# Side-chain edits in a minibinder against GreA

The target is transcription elongation factor GreA from the Patescibacteria group.

Target sequence: MANKTLLTKEGYQKLVFQLNELKDKRDTLVTRIEEVTQTDESGEDGLTTQLKEELELISNKIDVLEEALEGSEIISGAINTNHVNIGCKVKIKLSNIKELEFNIVSELEADPANNKISDQSPLGQALLGKKINDEIMVDAPAGKITYKILAIN

Starting binder sequence: MSEREREIVEKIMEAHIHMGPEGSRMLRRVYEMLEAGLLTEEEKKRILEVLEFMMKEDFMKAKEELRKLLKELEKAVKERKRKGEPPNN

The two are predicted to dock like this:
Amino acid sequence: MANKTLLTKEGYQKLVFQLNELKDKRDTLVTRIEEVTQTDESGEDGLTTQLKEELELISNKIDVLEEALEGSEIISGAINTNHVNIGCKVKIKLSNIKELEFNIVSELEADPANNKISDQSPLGQALLGKKINDEIMVDAPAGKITYKILAIN
Amino acid sequence: MSEREREIVEKIMEAHIHMGPEGSRMLRRVYEMLEAGLLTEEEKKRILEVLEFMMKEDFMKAKEELRKLLKELEKAVKERKRKGEPPNN
Repeated sequence: MANKTLLTKEGYQKLVFQLNELKDKRDTLVTRIEEVTQTDESGEDGLTTQLKEELELISNKIDVLEEALEGSEIISGAINTNHVNIGCKVKIKLSNIKELEFNIVSELEADPANNKISDQSPLGQALLGKKINDEIMVDAPAGKITYKILAIN
Repeated sequence: MSEREREIVEKIMEAHIHMGPEGSRMLRRVYEMLEAGLLTEEEKKRILEVLEFMMKEDFMKAKEELRKLLKELEKAVKERKRKGEPPNN
């Protein structure tokens, strides 16, 4: 059973951009290897081996990313904001401290620095399927924390 | 509780929402050592630096740094406890 990974349009485009960058690096590296192999005695064991190892690593990254994109689906249509779903932006209130806002995304798109939480994270799992004004409880290192859902967009 | 300790707890709570099971366990161990008063001021400063880096820069690299730091902290705490326990009775 293959579950399609849901991506926002922006997330998909970012991954495609990253894939194209990797392909450009691969092409450059191939050219570099060809140049170096024309000087067999100038470093074939050391430099050539290093470049070929780097090429293998880049090629593997390309393969993984291509498979991930092929197995993905762009979120389309109207997003149902009656419940927290992948693709929603959720505003929550942390107990006695402050309001936080996150985009719920798949693991491929997770980016803590930009408030994109994975649907696989503890908070993401707790939020999925909940409604405005629901309280959720997450086991945090300092104890259980209650969050209240203020808005789903 | 000191201001630095409060800041560390706030960062732990912020970081945990992004963590899987391993990361959550690491943050819990740090919190436990902090709550028990087992950490030096320099160790607390290092913890805060790693947690701030995690949220601003490179999450995966910071997670690895946290793993290494935690191992060092557990060793240091264990050694200080052994040396600091007086013979009682």

All structures and effects described here come from computation, not from experiment.

Trial 1. The starting binder, the first baseline, receives H16N, S24A, L27Y and F59T. Its His16 rests against target Ala140 and Pro141 and its Phe59 against Pro112, while Ser24 and Leu27 graze target Pro122 and Pro141, respectively. The variant ranks worse and has no reliable binding mode. Removing two rings from the interface may be responsible.

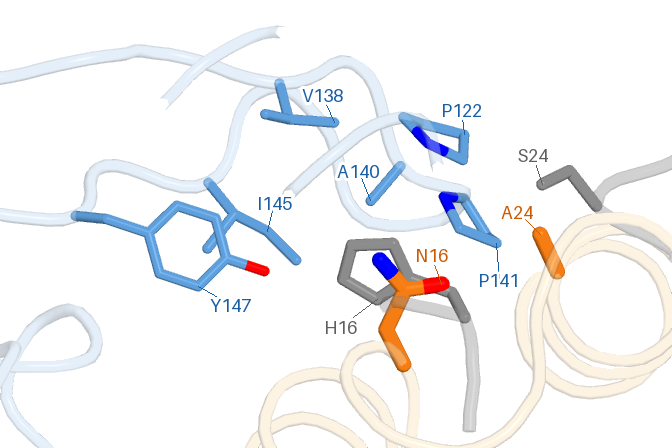
H16N and S24A near target Pro122, Ala140 and Pro141, with old side chains gray, new ones orange and target residues blue. These views use one predicted model apiece and draw its polar contacts as dashes; the text follows the consensus of the predictions, so the two can differ.

Trial 2. M13E and Y31D replace binder Met13, which contacts target Ala140, Ala142 and Ile145, and Tyr31, which covers Pro141 and Ala142. The predicted effect is negative, and the binder's placement becomes uncertain. This nonpolar patch probably offers carboxylates little compensation for lost water.

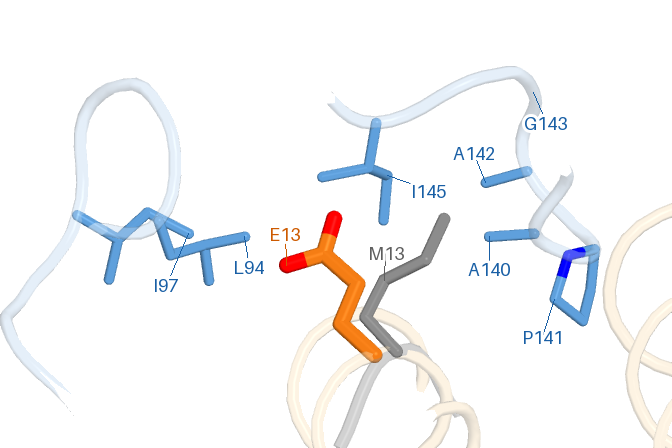
M13E, overlaid on the earlier pose, near target Ala140, Ala142 and Ile145.

Trial 3. M13S, H16N and Y31F alter three binder residues facing target Ala140 to Ala142, and M55L alters one that brushes Ala113. The combination ranks worse, with no dependable docking. The shorter side chains at 13 and 16 may leave the target loop poorly covered.

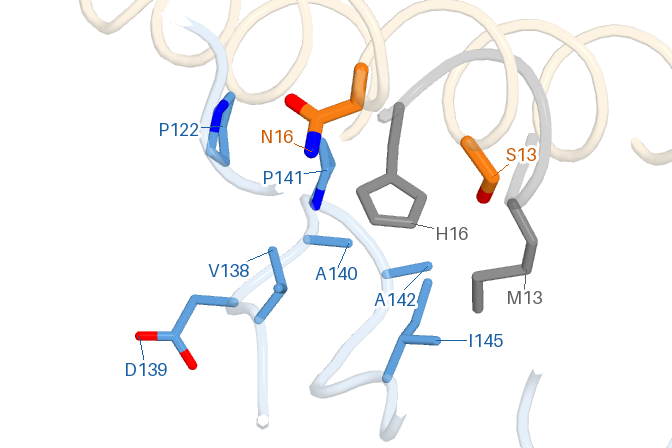
H16N and M13S near target Ala140, Pro141 and Ile145.

Trial 4. The edits are I17Y, H18E, M55L and F59Y. Binder Ile17 contacts target Leu123 and hydrogen-bonds to Ser121 through its backbone, His18 and Phe59 meet Pro112, and Met55 brushes Ala113. The set is computed to be unfavorable. No trustworthy complex emerges, so contacts cannot identify the cause.

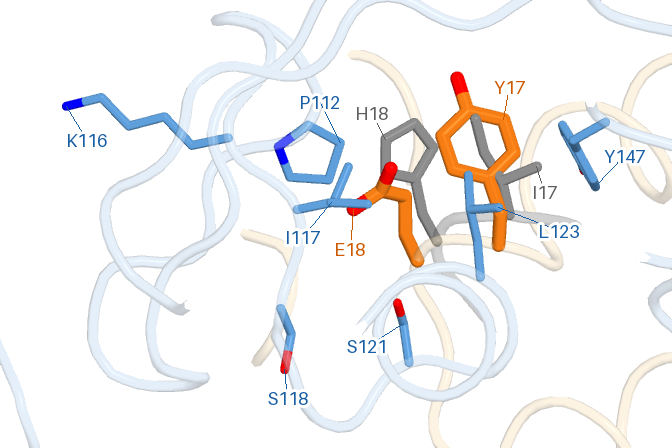
I17Y and H18E near target Pro112, Ser121 and Leu123.

Trial 5. L27K changes a leucine in binder helix 2 that only grazes target Pro141. It ranks worse, and the binding mode is unresolved. So faint a contact does not explain this, although the leucine may support the binder's own fold.

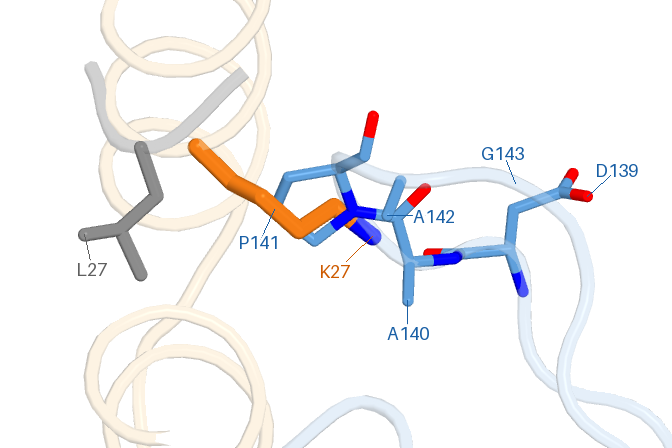
L27K, overlaid on the earlier pose, near target Pro141.

Trial 6. H16Y enlarges the ring in binder helix 1 that lies against target Ala140 and Pro141. The predicted effect is strongly positive, and this design becomes the baseline. Tyr16 keeps both contacts and adds target Pro122, while binder Ile17 gains a backbone-to-backbone hydrogen bond with target Leu123. The larger ring probably fills the space between the prolines and seats the helix better.

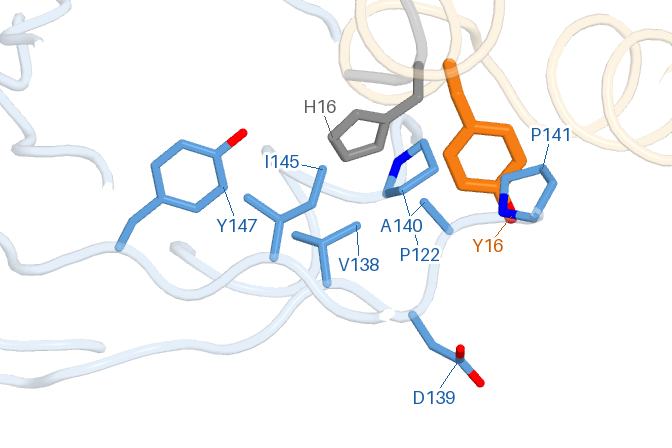
H16Y among target Pro122, Ala140 and Pro141.

Trial 7. M13Q replaces the binder methionine now spanning target Ala140 to Gly143 and Ile145. G20T changes a loop glycine lightly touching target Glu107, Gln120 and Ser121. The pair ranks better and is carried forward. Gln13 gives up some nonpolar contact but hydrogen-bonds to the backbone of target Ala142 and Gly143, and Thr20 leans on Glu107. Binder Tyr16 also reaches target Val138. The new hydrogen bonds plausibly help, though neither edit is isolated.

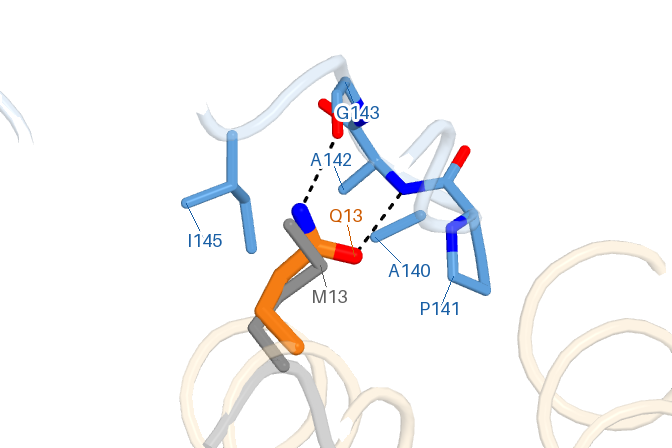
M13Q beside target Ala140, Ala142 and Gly143.

Trial 8. D58N and M60L affect binder residues with no persistent target contact. The predicted effect is neutral, and the baseline stays. Neither replacement engages the target, which is consistent with the lack of change.

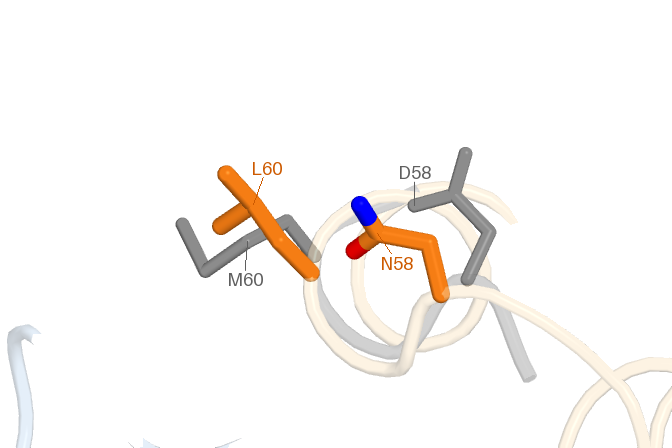
M60L and D58N, with no target residue near enough to draw.

Trial 9. H18F changes the binder histidine against target Phe102 and Pro112, and Y31I the tyrosine over Pro141 and Ala142. The variant is computed to be unfavorable. Phe18 adds target Ile117, whereas Ile31 loses Ala142. Reduced loop coverage may outweigh the added contact, or phenylalanine may fit poorly.

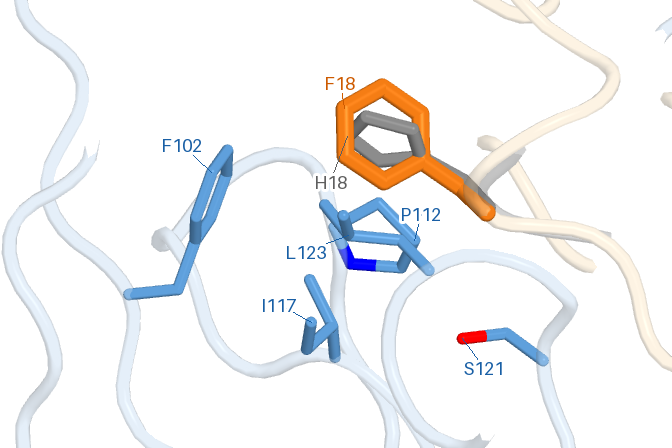
H18F near target Phe102, Pro112 and Ile117.

Trial 10. Q13M, Y16H and T20G restore starting residues, and F59Y accompanies them. Binder Gln13 bonds to the target loop backbone, Tyr16 contacts Pro122, Val138, Ala140 and Pro141, Thr20 meets Glu107, and Phe59 meets Pro112. The design ranks far worse. The Gln13 hydrogen bonds disappear, His16 misses target Val138, and binder Ile17 loses both Val138 and its backbone bond to Leu123. Binder Tyr59 and Lys63 gain a hydrogen bond and a salt bridge, respectively, with target Glu107, but these apparently cannot offset the losses along helix 1.

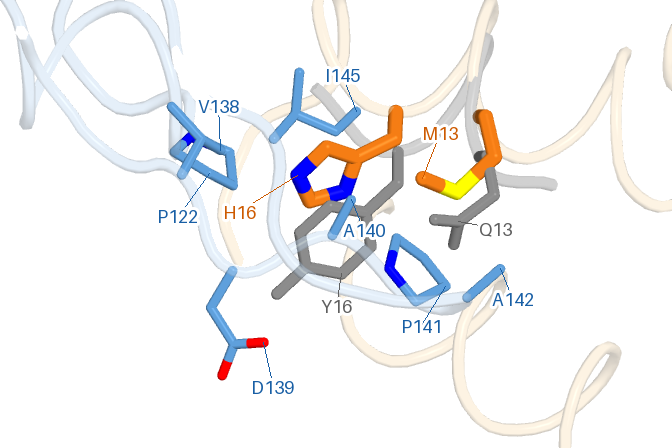
Q13M and Y16H near target Pro122, Val138 and Ala142.

Trial 11. H18Q acts alone on the binder residue touching target Phe102 and Pro112. It ranks about the same and is not retained. Gln18 keeps Pro112 and trades Phe102 for Ile117, suggesting that this position does not need a ring.

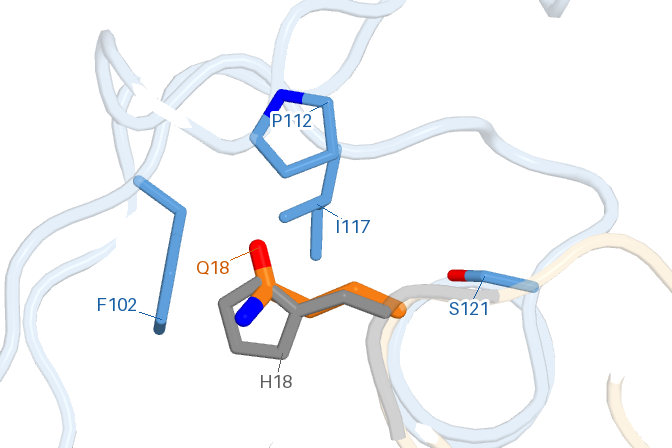
H18Q near target Phe102, Pro112 and Ile117.

Trial 12. The edits are Q13D, Y16H, P21Y and K71D. Binder Gln13 and Tyr16 hold the target loop around Ala140, Pro21 contacts Gln120, and Lys71 has no lasting partner on the target. The predicted effect is strongly negative. Asp13 only skims the loop, probably because it is short and lacks an amide donor. Tyr21 reaches target Pro122 and Gln125, but with histidine at 16, binder Ile17 again loses its backbone bond to target Leu123.

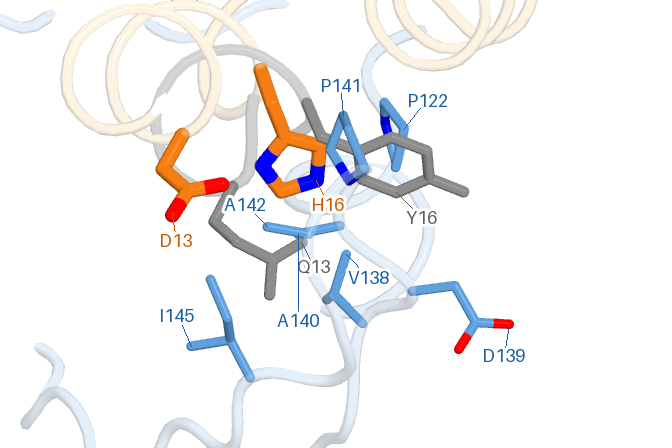
Y16H and Q13D near target Pro122, Ala140 and Ala142.

Trial 13. V9M, I12V, P21D and E57L are combined. Binder Val9 grazes target Ala142, Ile12 contacts Pro141, Pro21 contacts Gln120, and Glu57 brushes Ala113. The result is computed to be highly unfavorable. Met9 sits against Ala142 and Val12 keeps Pro141, but Asp21 has no stable contact and binder Ile17 loses target Val138. Replacing the rigid proline at the start of helix 2 may matter, though the contacts do not account for so large a decline.

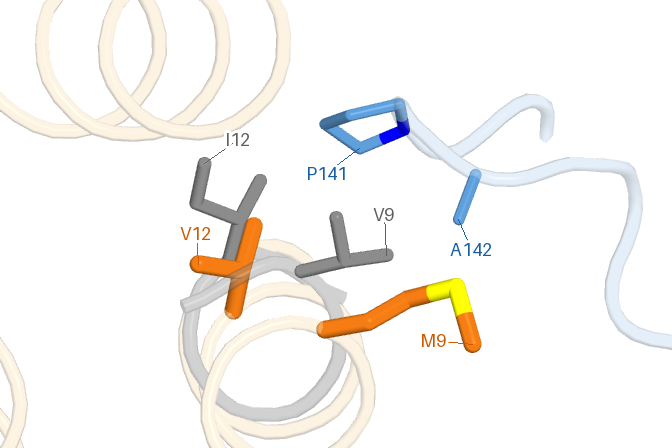
I12V and V9M beside target Pro141 and Ala142.

Trial 14. The edits are H18Q, T20G, D58N and F59Y. Binder His18 contacts target Phe102 and Pro112, Thr20 contacts Glu107, Phe59 contacts Pro112, and Asp58 has no steady partner. This variant ranks better and becomes the baseline. The Tyr59 hydroxyl can donate a hydrogen bond, and the residue now forms one with target Glu107 while lying against Ala110 and Pro112. Binder Lys63 forms a salt bridge with the same glutamate, Gln18 meets target Phe102 and Ile117, and Ile17 adds Tyr147. Some contacts lapse, including binder Tyr16 with target Val138. H18Q and D58N appear in neutral trials, so the bonds to Glu107 are a likely but unproven source of the gain.

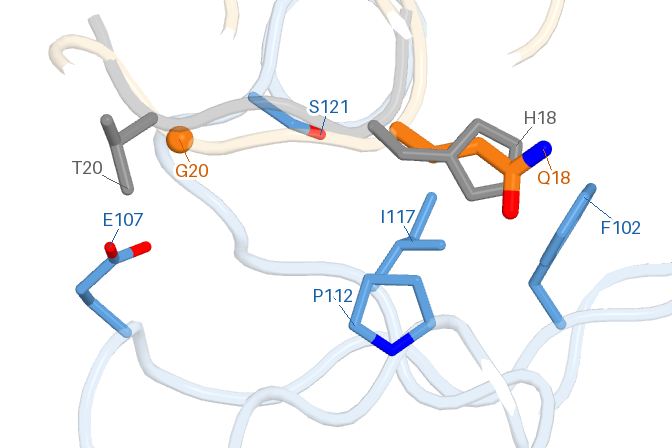
H18Q and T20G near target Phe102, Glu107 and Ile117.

Trial 15. I17Y replaces the binder isoleucine set among target Leu123, Val138 and Tyr147, and Q18N shortens the glutamine against Phe102 and Ile117. The pair ranks much worse. Tyr17 keeps Leu123 and its backbone bond and reaches Phe102, but loses Val138, Tyr147 and the hydrogen bond to Ser121. Asn18 trades Phe102 for Pro112. The ring may be too bulky for the isoleucine site, although Q18N could contribute.

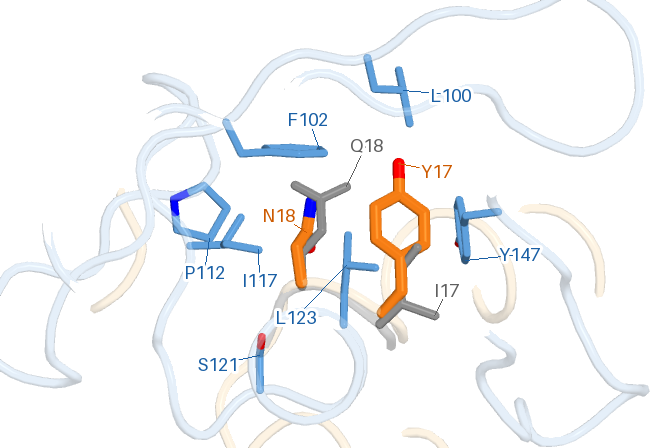
I17Y and Q18N near target Phe102, Leu123 and Tyr147.

Trial 16. The edits are Y16E, I17V, M19H and Y31W. Binder Tyr16 and Tyr31 both contact target Pro141, Ile17 lies against Leu123, Val138 and Tyr147, and Met19 skims Ser121 and Pro122. The predicted effect is strongly negative, and the binder can no longer be placed reliably. A charge replacing the ring between the target prolines is a plausible cause, but is not tested alone.

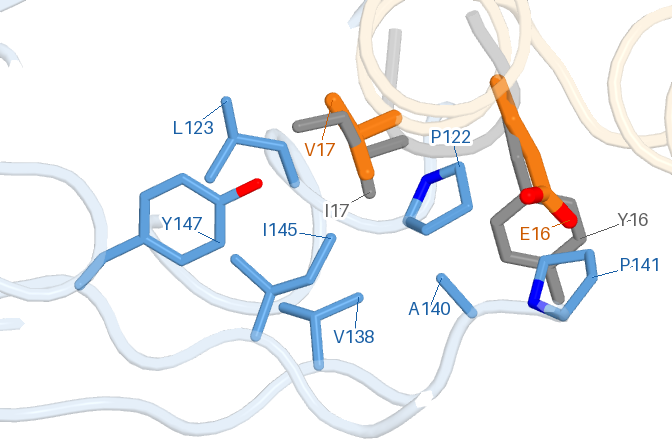
I17V and Y16E near target Pro122, Leu123 and Pro141.

The best design is that of trial 14, carrying M13Q, H16Y, H18Q, D58N and F59Y. It ranks far better than the start, and its interface is predicted with confidence.

Final binder sequence: MSEREREIVEKIQEAYIQMGPEGSRMLRRVYEMLEAGLLTEEEKKRILEVLEFMMKENYMKAKEELRKLLKELEKAVKERKRKGEPPNN

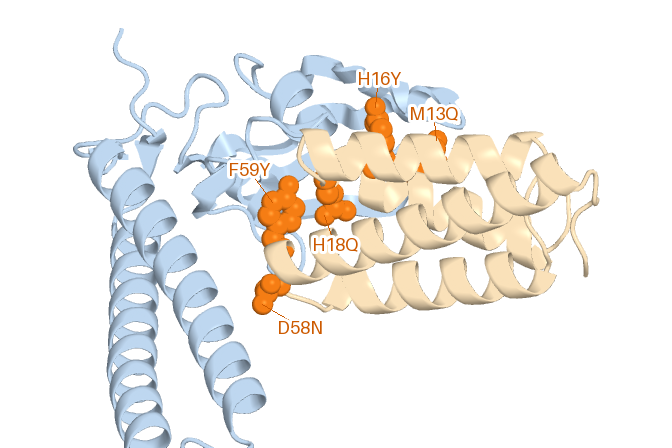
The final complex, with the target pale blue, the binder pale orange and side chains that differ from the start as orange spheres.

The predictions favor an interface carried by binder helix 1. Position 16 calls for tyrosine between target Pro122 and Pro141, the only edit shown to help on its own. Position 17 suits a branched aliphatic side chain against target Leu123, Val138 and Tyr147, with its backbone bonded to Ser121 and Leu123. Position 13 suits a long, neutral donor such as glutamine for the backbone of target Ala142 and Gly143, while 18 accepts histidine or glutamine. Beyond this helix, the favored design keeps Pro21 against target Gln120 and Tyr31 over Pro141 and Ala142, and pairs Tyr59 and Lys63 with target Glu107.

The predictions disfavor lysine at binder position 27. They also argue against acidic residues at 13, 16 and 31, smaller polar residues at 16, tyrosine at 17 and replacement of Pro21, although most of this evidence comes from combined edits.